# Shaping a minibinder against an ArsR-type helix-turn-helix protein

The target was an HTH arsR-type domain-containing protein from the Terrabacteria group, possibly a single domain of it. Its binding site spanned helices, strands and loops, and included several positively charged side chains.

Target sequence: MTTVANPDTGRALDHPAREQIRVEAVLQALADPIRLRIVREIADRGELPCGVLDLPVSKSTCTHHYRVLRESGVIHQRCVGTSRMNTLRKEDLDALFPGLMDGVLAAPRD

Starting minibinder, 77 residues: SLAKELEVRAWNAANIVEDLLGSEEREEVSIEELQSYASAAREFYDAIKDSPEIKKEEKDEIIEKIDGLEKRIAALQ

Co-folded model of the target and the binder:
Amino acid sequence: MTTVANPDTGRALDHPAREQIRVEAVLQALADPIRLRIVREIADRGELPCGVLDLPVSKSTCTHHYRVLRESGVIHQRCVGTSRMNTLRKEDLDALFPGLMDGVLAAPRD
Amino acid sequence: SLAKELEVRAWNAANIVEDLLGSEEREEVSIEELQSYASAAREFYDAIKDSPEIKKEEKDEIIEKIDGLEKRIAALQ
């Protein structure tokens, strides 16, 4: 009998602790128009499942983008069944880098 | 479309397996849990493998990933 693993096992997906988040890693993660779109959509919706955005790149490229965002500390990713749910680590980023994310999110598109 | 949604689900399940296999807390993840996600990925792939709505290149990419992950899980046994 196959069952879905416990969806709230956040320790099953690796994230940097708050004190491990480096500003240059965050800046590099945000220096891509696809990743900026993802981050902006997460901020707008509060939570975003992987795969719901119609992005102009392959599925494997999308996987890479989400992994970069997770490993930099910009987003938190948790499993819900076979879905991956994404939230912005706004509290961590604001504590470490006051004003940074607000400036990024307020920037005009295009 | 249903085929596109199932493709997304296959990718999500496969990516969970990949992330768990590479986790710093790998030893806290049972082989049964890994097999459960991998089985789900294959079931989603099987549902779309004959669909004309998904490009061959996309099908090849996901099945290659699932096959590789299954081999990594088997190596743990």

The binder's first helix made most of the initial contacts, lying against target Lys59, Thr63, Arg67, Arg70 and Arg84, while the following loop met target Asp14. All structures and binding outcomes here were computed, and none was measured. In each round, a script made replacements in the best binder so far, called the reference.

1. Asn15Tyr, Ser36His and Glu61Ser were predicted to render the binder far less potent than the starting reference. Binder Asn15 and Glu61 had hydrogen-bonded to target Thr63 and Ser60, respectively, and the variant had no reliable pose. Tyrosine may have been too bulky beside target Thr63 and Arg84, though its effect was not isolated.

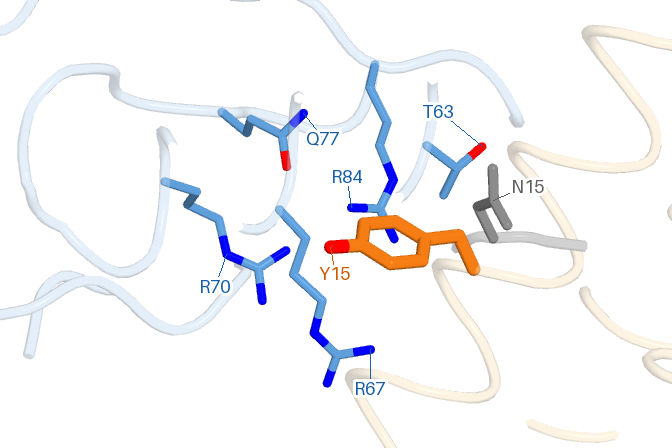
Asn15Tyr near target Thr63, Arg67 and Arg84, with the old side chain gray, the new one orange and target residues blue. These views use one predicted model apiece and draw its polar contacts as dashes; only those that persist from model to model count as bonds in the text.

2. In terms of predicted binding, Asn12Leu, Glu24Arg and Glu33Met were a large step backward. Binder Asn12 had hydrogen-bonded to target Arg84 and the backbone of target Cys50. A leucine side chain can do neither, which may explain why the variant could not be placed with confidence.

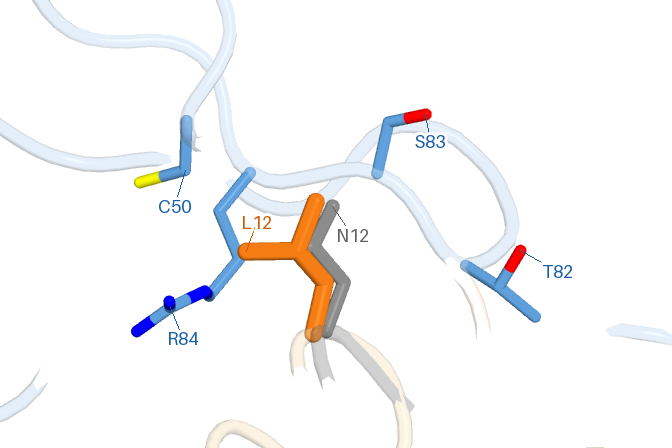
Asn12Leu laid onto the earlier pose, near target Cys50 and Arg84.

3. Glu25Lys probably made a better binder, according to the prediction, and became the reference. The glutamate had no steady contact, and the lysine only grazed target Asp14. Binder Asp19 gained a salt bridge to target Arg84 and stopped packing against target Leu13. A positive charge plausibly suited a loop so close to an aspartate.

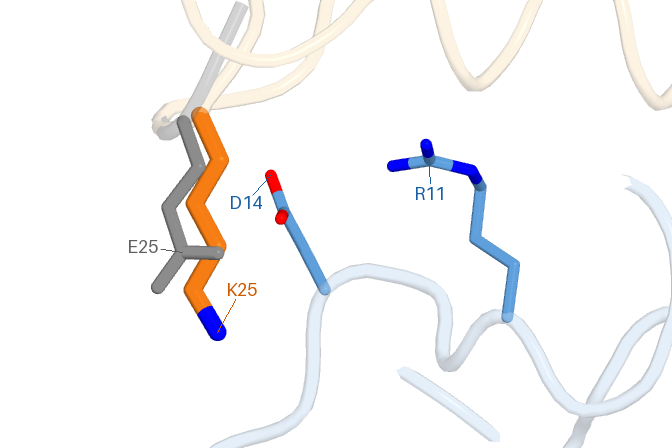
Glu25Lys with target Arg11 and Asp14.

4. In the variant with Glu7Arg, Ile16Leu, Glu18Asp and Glu24Phe, the modelled bond with the target was much weaker than in the reference. No dependable pose emerged. Binder Ile16 had rested against target Cys79, Thr82 and Arg84, and binder Glu18 had paired with target Arg67, so altered branching or a shorter acid could have spoiled the fit.

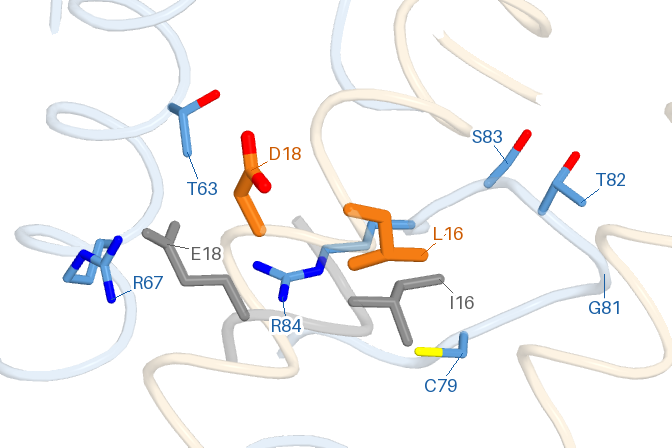
Ile16Leu and Glu18Asp with target Arg67, Cys79, Thr82 and Arg84.

5. Glu7Val, Ser23Phe and Glu33Met were predicted to leave the binder far less potent. Binder Ser23 had hydrogen-bonded to target Asp14, and binder Glu33 had formed a salt bridge with target Arg11. Nonpolar side chains could preserve neither link, and the variant's placement was uncertain.

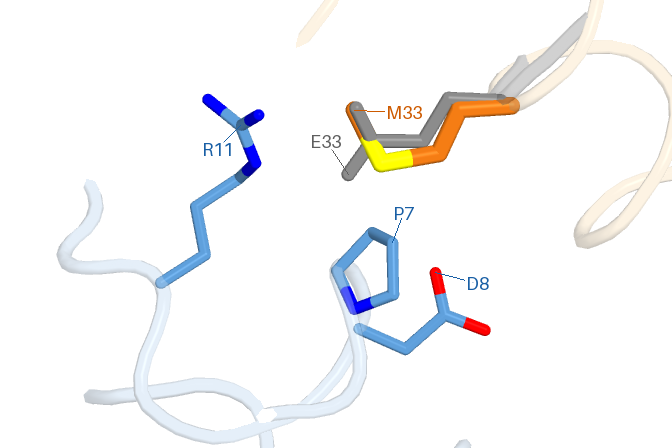
Glu33Met laid onto the earlier pose, near target Pro7, Asp8 and Arg11.

6. For computed binding, Glu7Tyr alone was a major setback. The glutamate had only brushed target Lys59, yet the variant had no convincing pose. Lost charge attraction may have contributed, but so slight a contact did not explain the drop.

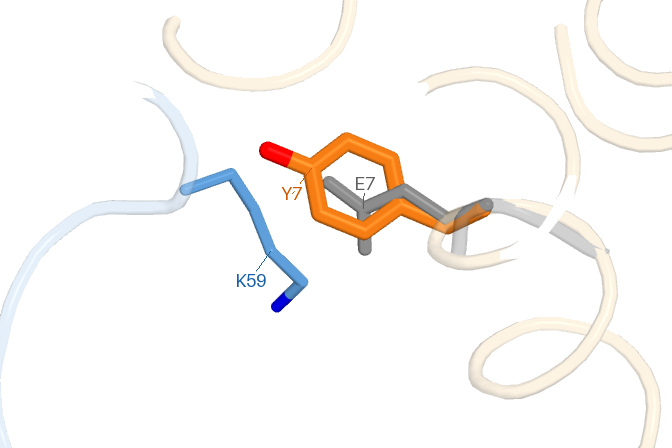
Glu7Tyr laid onto the earlier pose, beside target Lys59.

7. Glu18Asp, Asp19Ala, Glu24Ile and Tyr37Phe gave what was expected to be a much worse binder. Binder Asp19 had formed salt bridges with target Arg67, Arg70 and Arg84. Alanine offered that cluster no charge, a plausible reason for the unresolved pose, although the other replacements could also have mattered.

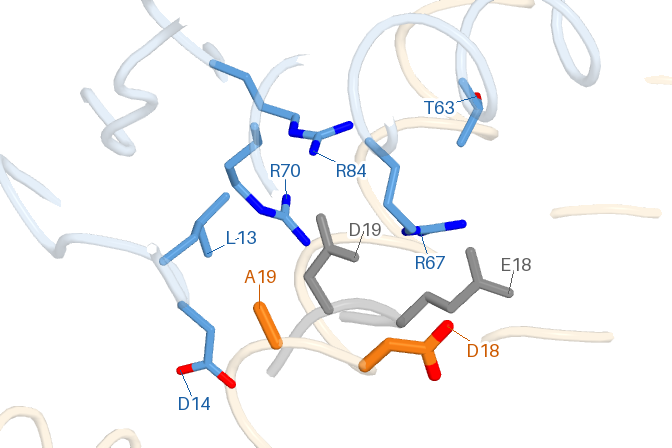
Asp19Ala and Glu18Asp laid onto the earlier pose, near target Arg67, Arg70 and Arg84.

8. With Trp11Lys, Lys25Asn, Phe44Ile and Glu61Arg, the predicted hold on the target was far weaker. No clear pose remained. Binder Trp11 had lain against target Lys59 and Ser60, and binder Glu61 had hydrogen-bonded to that serine. Positive charges at both positions may have been repelled by the target's lysine.

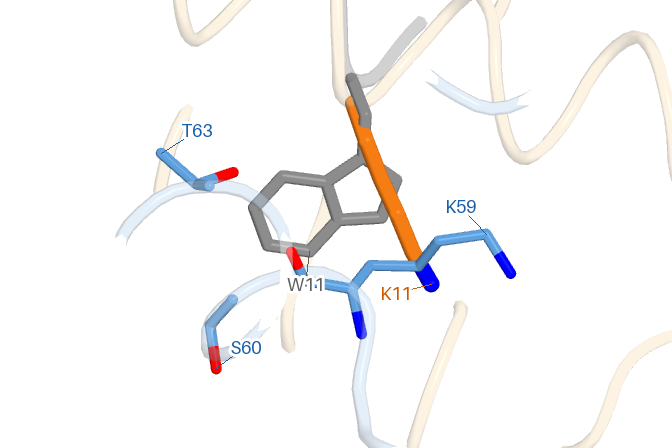
Trp11Lys laid onto the earlier pose, near target Lys59, Ser60 and Thr63.

9. Trp11His alone was predicted to render the binder much less potent. The variant could not be docked reliably, suggesting that histidine's smaller, more polar ring was a poor substitute for the broad indole against target Lys59 and Ser60.

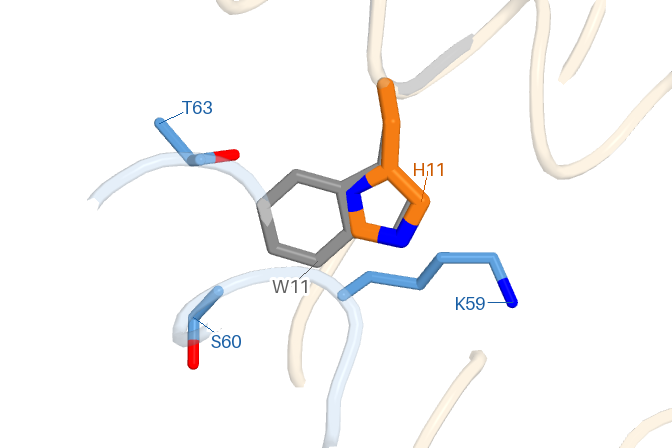
Trp11His laid onto the earlier pose, near target Lys59, Ser60 and Thr63.

10. In terms of modelled binding, Trp11Leu, Ile16Met, Glu18Lys and Glu28Asp were a long step backward. The pose was again uncertain. Besides losing its indole, the binder now carried a lysine where its Glu18 had paired with target Arg67, probably turning attraction into repulsion.

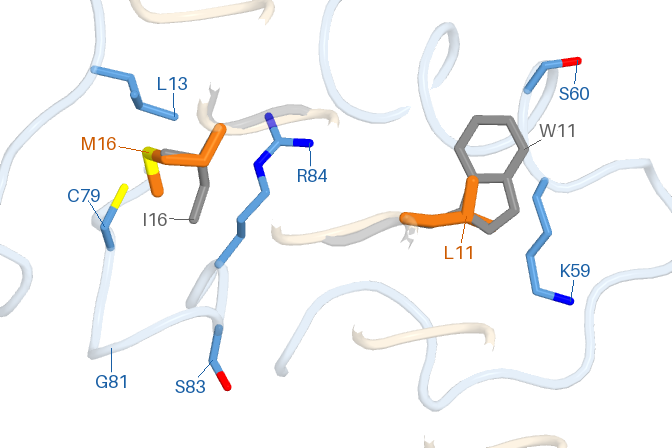
Ile16Met and Trp11Leu laid onto the earlier pose, near target Lys59, Ser60, Cys79 and Arg84.

11. Asn15Asp, Glu24Lys and Ser36Glu yielded a better predicted binder, and all were carried forward. Binder Asp15 kept the asparagine's hydrogen bond to target Thr63 and added a salt bridge to target Arg84. Binder Lys24 kept the backbone hydrogen bond to target Asp14 while removing a clash of like charges. Either could have helped, whereas binder Glu36 had no steady contact. Binder Trp11 also gained a hydrogen bond to target Thr63, and binder Glu61 lost its bond to target Ser60.

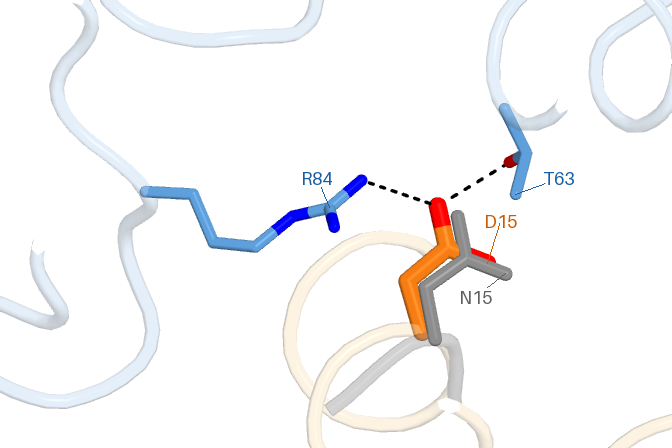
Asn15Asp with target Thr63 and Arg84.

12. In the variant with Asp15Asn, Asp19Ala and Glu43Lys, computed binding was far weaker than in the new reference. It had no trustworthy pose. Binder Glu43 had made no lasting contact, so removing two acids from the target's arginine cluster seemed the likelier cause.

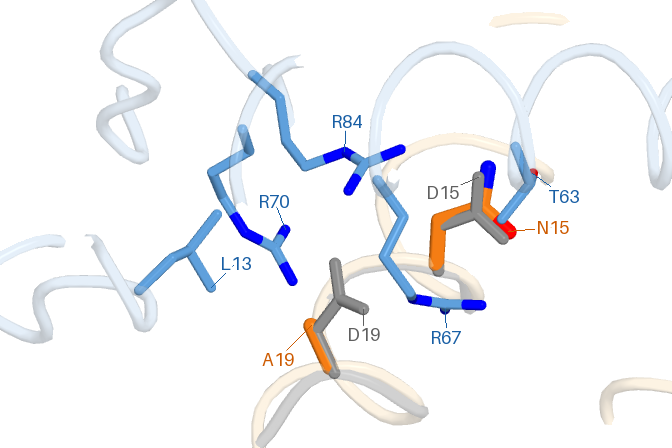
Asp19Ala and Asp15Asn laid onto the earlier pose, near target Thr63, Arg67, Arg70 and Arg84.

13. Arg26Asp was predicted to make the binder far less potent. Neither side chain steadily touched the target. Binder Trp11 lost its hydrogen bond to target Thr63, binder Glu61 regained its bond to target Ser60, and packing against target Asp14 passed from binder Lys24 to Lys25. These shifts did not clearly explain so large a loss.

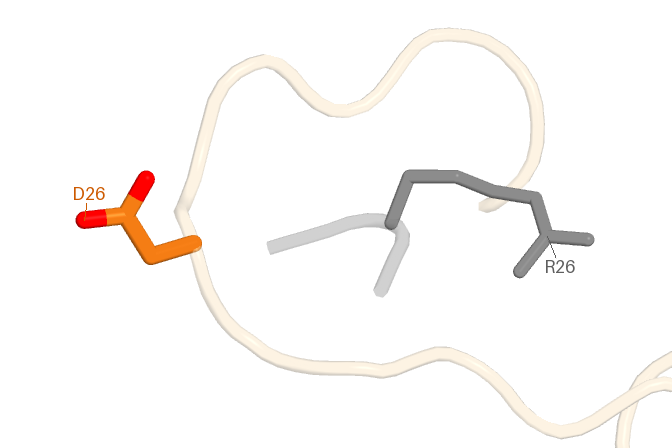
Arg26Asp with the old binder laid onto the new pose and no target residue near enough to draw.

14. For predicted binding, Asp67Glu was neither a clear gain nor a clear loss, and the reference stayed. Neither acid at this position in the binder's third helix had a steady target contact, consistent with a neutral swap.

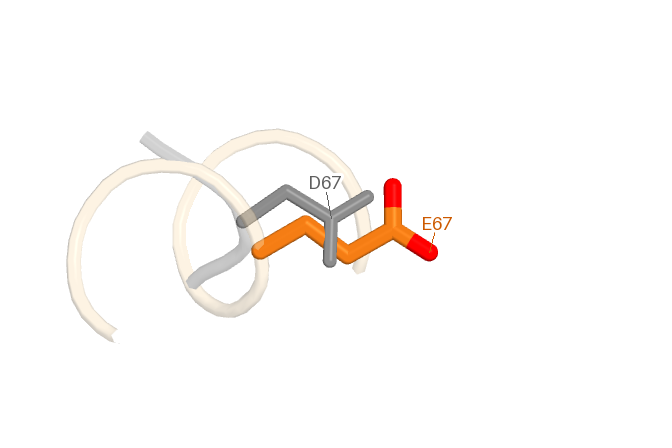
Asp67Glu, with no target residue near enough to draw.

15. Leu2Glu, Glu7Tyr, Glu27Pro and Glu33Lys produced a better binder in the prediction, and this became the reference. Binder Tyr7 lay against target Lys59 without the salt bridge that the glutamate had by then formed. Binder Lys33 grazed target Asn6 and Thr9, while the other two new residues had no regular contact. Binder Asp19 and Leu20 gained packing against target Arg70 and Leu13, respectively. Binder Glu61 recovered its hydrogen bond to target Ser60, and binder Trp11 lost its bond to target Thr63. Since Glu7Tyr alone had fared badly in round 6, its effect apparently depended on the surrounding sequence.

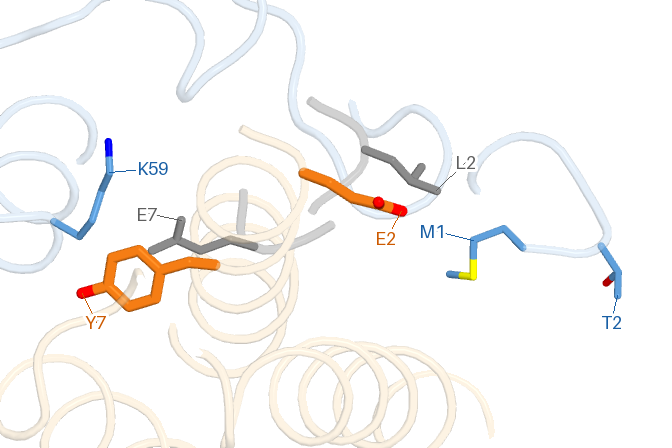
Glu7Tyr and Leu2Glu with target Met1, Thr2 and Lys59.

16. With Val8Glu, Asn12Ser, Asp15Thr and Glu61His, the modelled grip on the target was much weaker. The binder adopted a different pose, its Ser12 and Thr15 just reaching target Ala31 and Arg109. The replaced positions lost their links to target Cys50, Gly51, Ser60, Thr63 and Arg84, which together had probably helped align the binder.

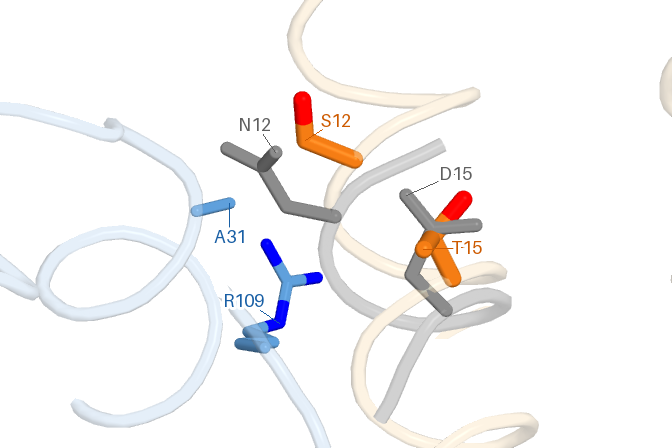
Asn12Ser and Asp15Thr near target Ala31 and Arg109, with the old binder laid onto the new pose.

17. Lys25Ile, Glu28Asp, Tyr37Glu and Phe44Tyr were predicted to cut potency sharply. Binder Glu37 formed a salt bridge with target Arg11 but gave up the tyrosine's packing against target Thr9 and Thr82. Binder Ile25 met target Asp14 in place of Arg11 and Ala12, and binder Leu20 and Ser23 also lost contact with target Ala12. The new contacts apparently did not compensate.

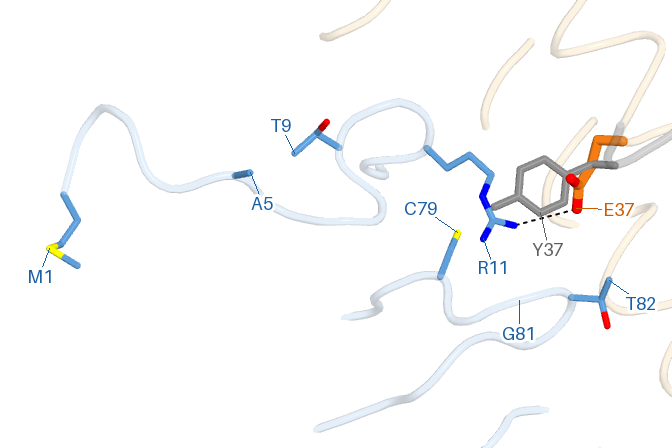
Tyr37Glu with target Thr9, Arg11 and Thr82.

18. In terms of computed binding, Asp15Asn, Lys25Glu and Lys33Glu were a large step backward. Binder Asn15 kept the hydrogen bond to target Thr63 but lacked the salt bridge to target Arg84, and binder Glu25 put a like charge beside target Asp14. Those costs plausibly outweighed a salt bridge between binder Glu33 and target Arg11.

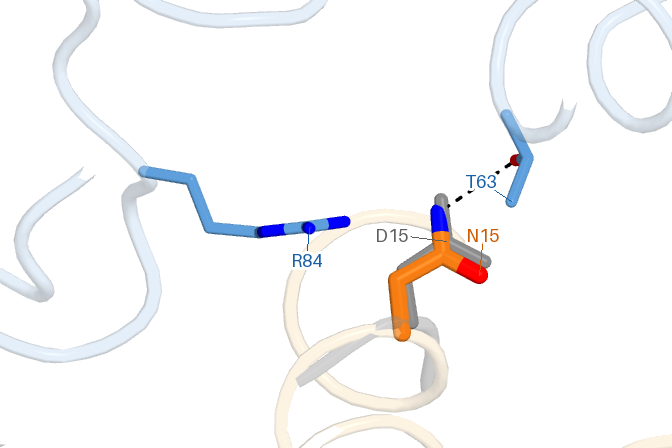
Asp15Asn with target Thr63 and Arg84.

The best design came from round 15 and was predicted to bind far better than the start, with a confidently modelled interface. It carried Leu2Glu, Glu7Tyr, Asn15Asp, Glu24Lys, Glu25Lys, Glu27Pro, Glu33Lys and Ser36Glu.

Final sequence: SEAKELYVRAWNAADIVEDLLGSKKRPEVSIEKLQEYASAAREFYDAIKDSPEIKKEEKDEIIEKIDGLEKRIAALQ

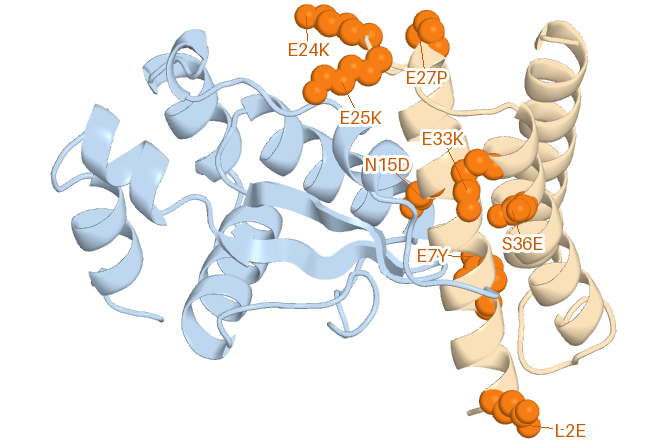
The final complex, with the target pale blue, the binder pale orange and side chains that differ from the start as orange spheres.

For this target, the predictions favored an acidic face on the binder's first helix, with Asp15, Glu18 and Asp19 meeting target Arg67, Arg70 and Arg84. Around it, they favored the large ring of binder Trp11 against target Lys59 and Ser60, the amide of binder Asn12 at the backbone of target Cys50, and hydrophobic packing from binder Ile16, Tyr37 and Phe44 around target Thr82. Near target Asp14, they favored a polar, positive binder loop with Ser23, Lys24, Lys25 and Arg26.

They disfavored shrinking binder Trp11, removing the acids that faced the arginines, and placing acids at binder positions 25 or 26. Of these preferences, only those at positions 11, 25 and 26 rested on single replacements, and the rest were inferred from contacts and combined changes.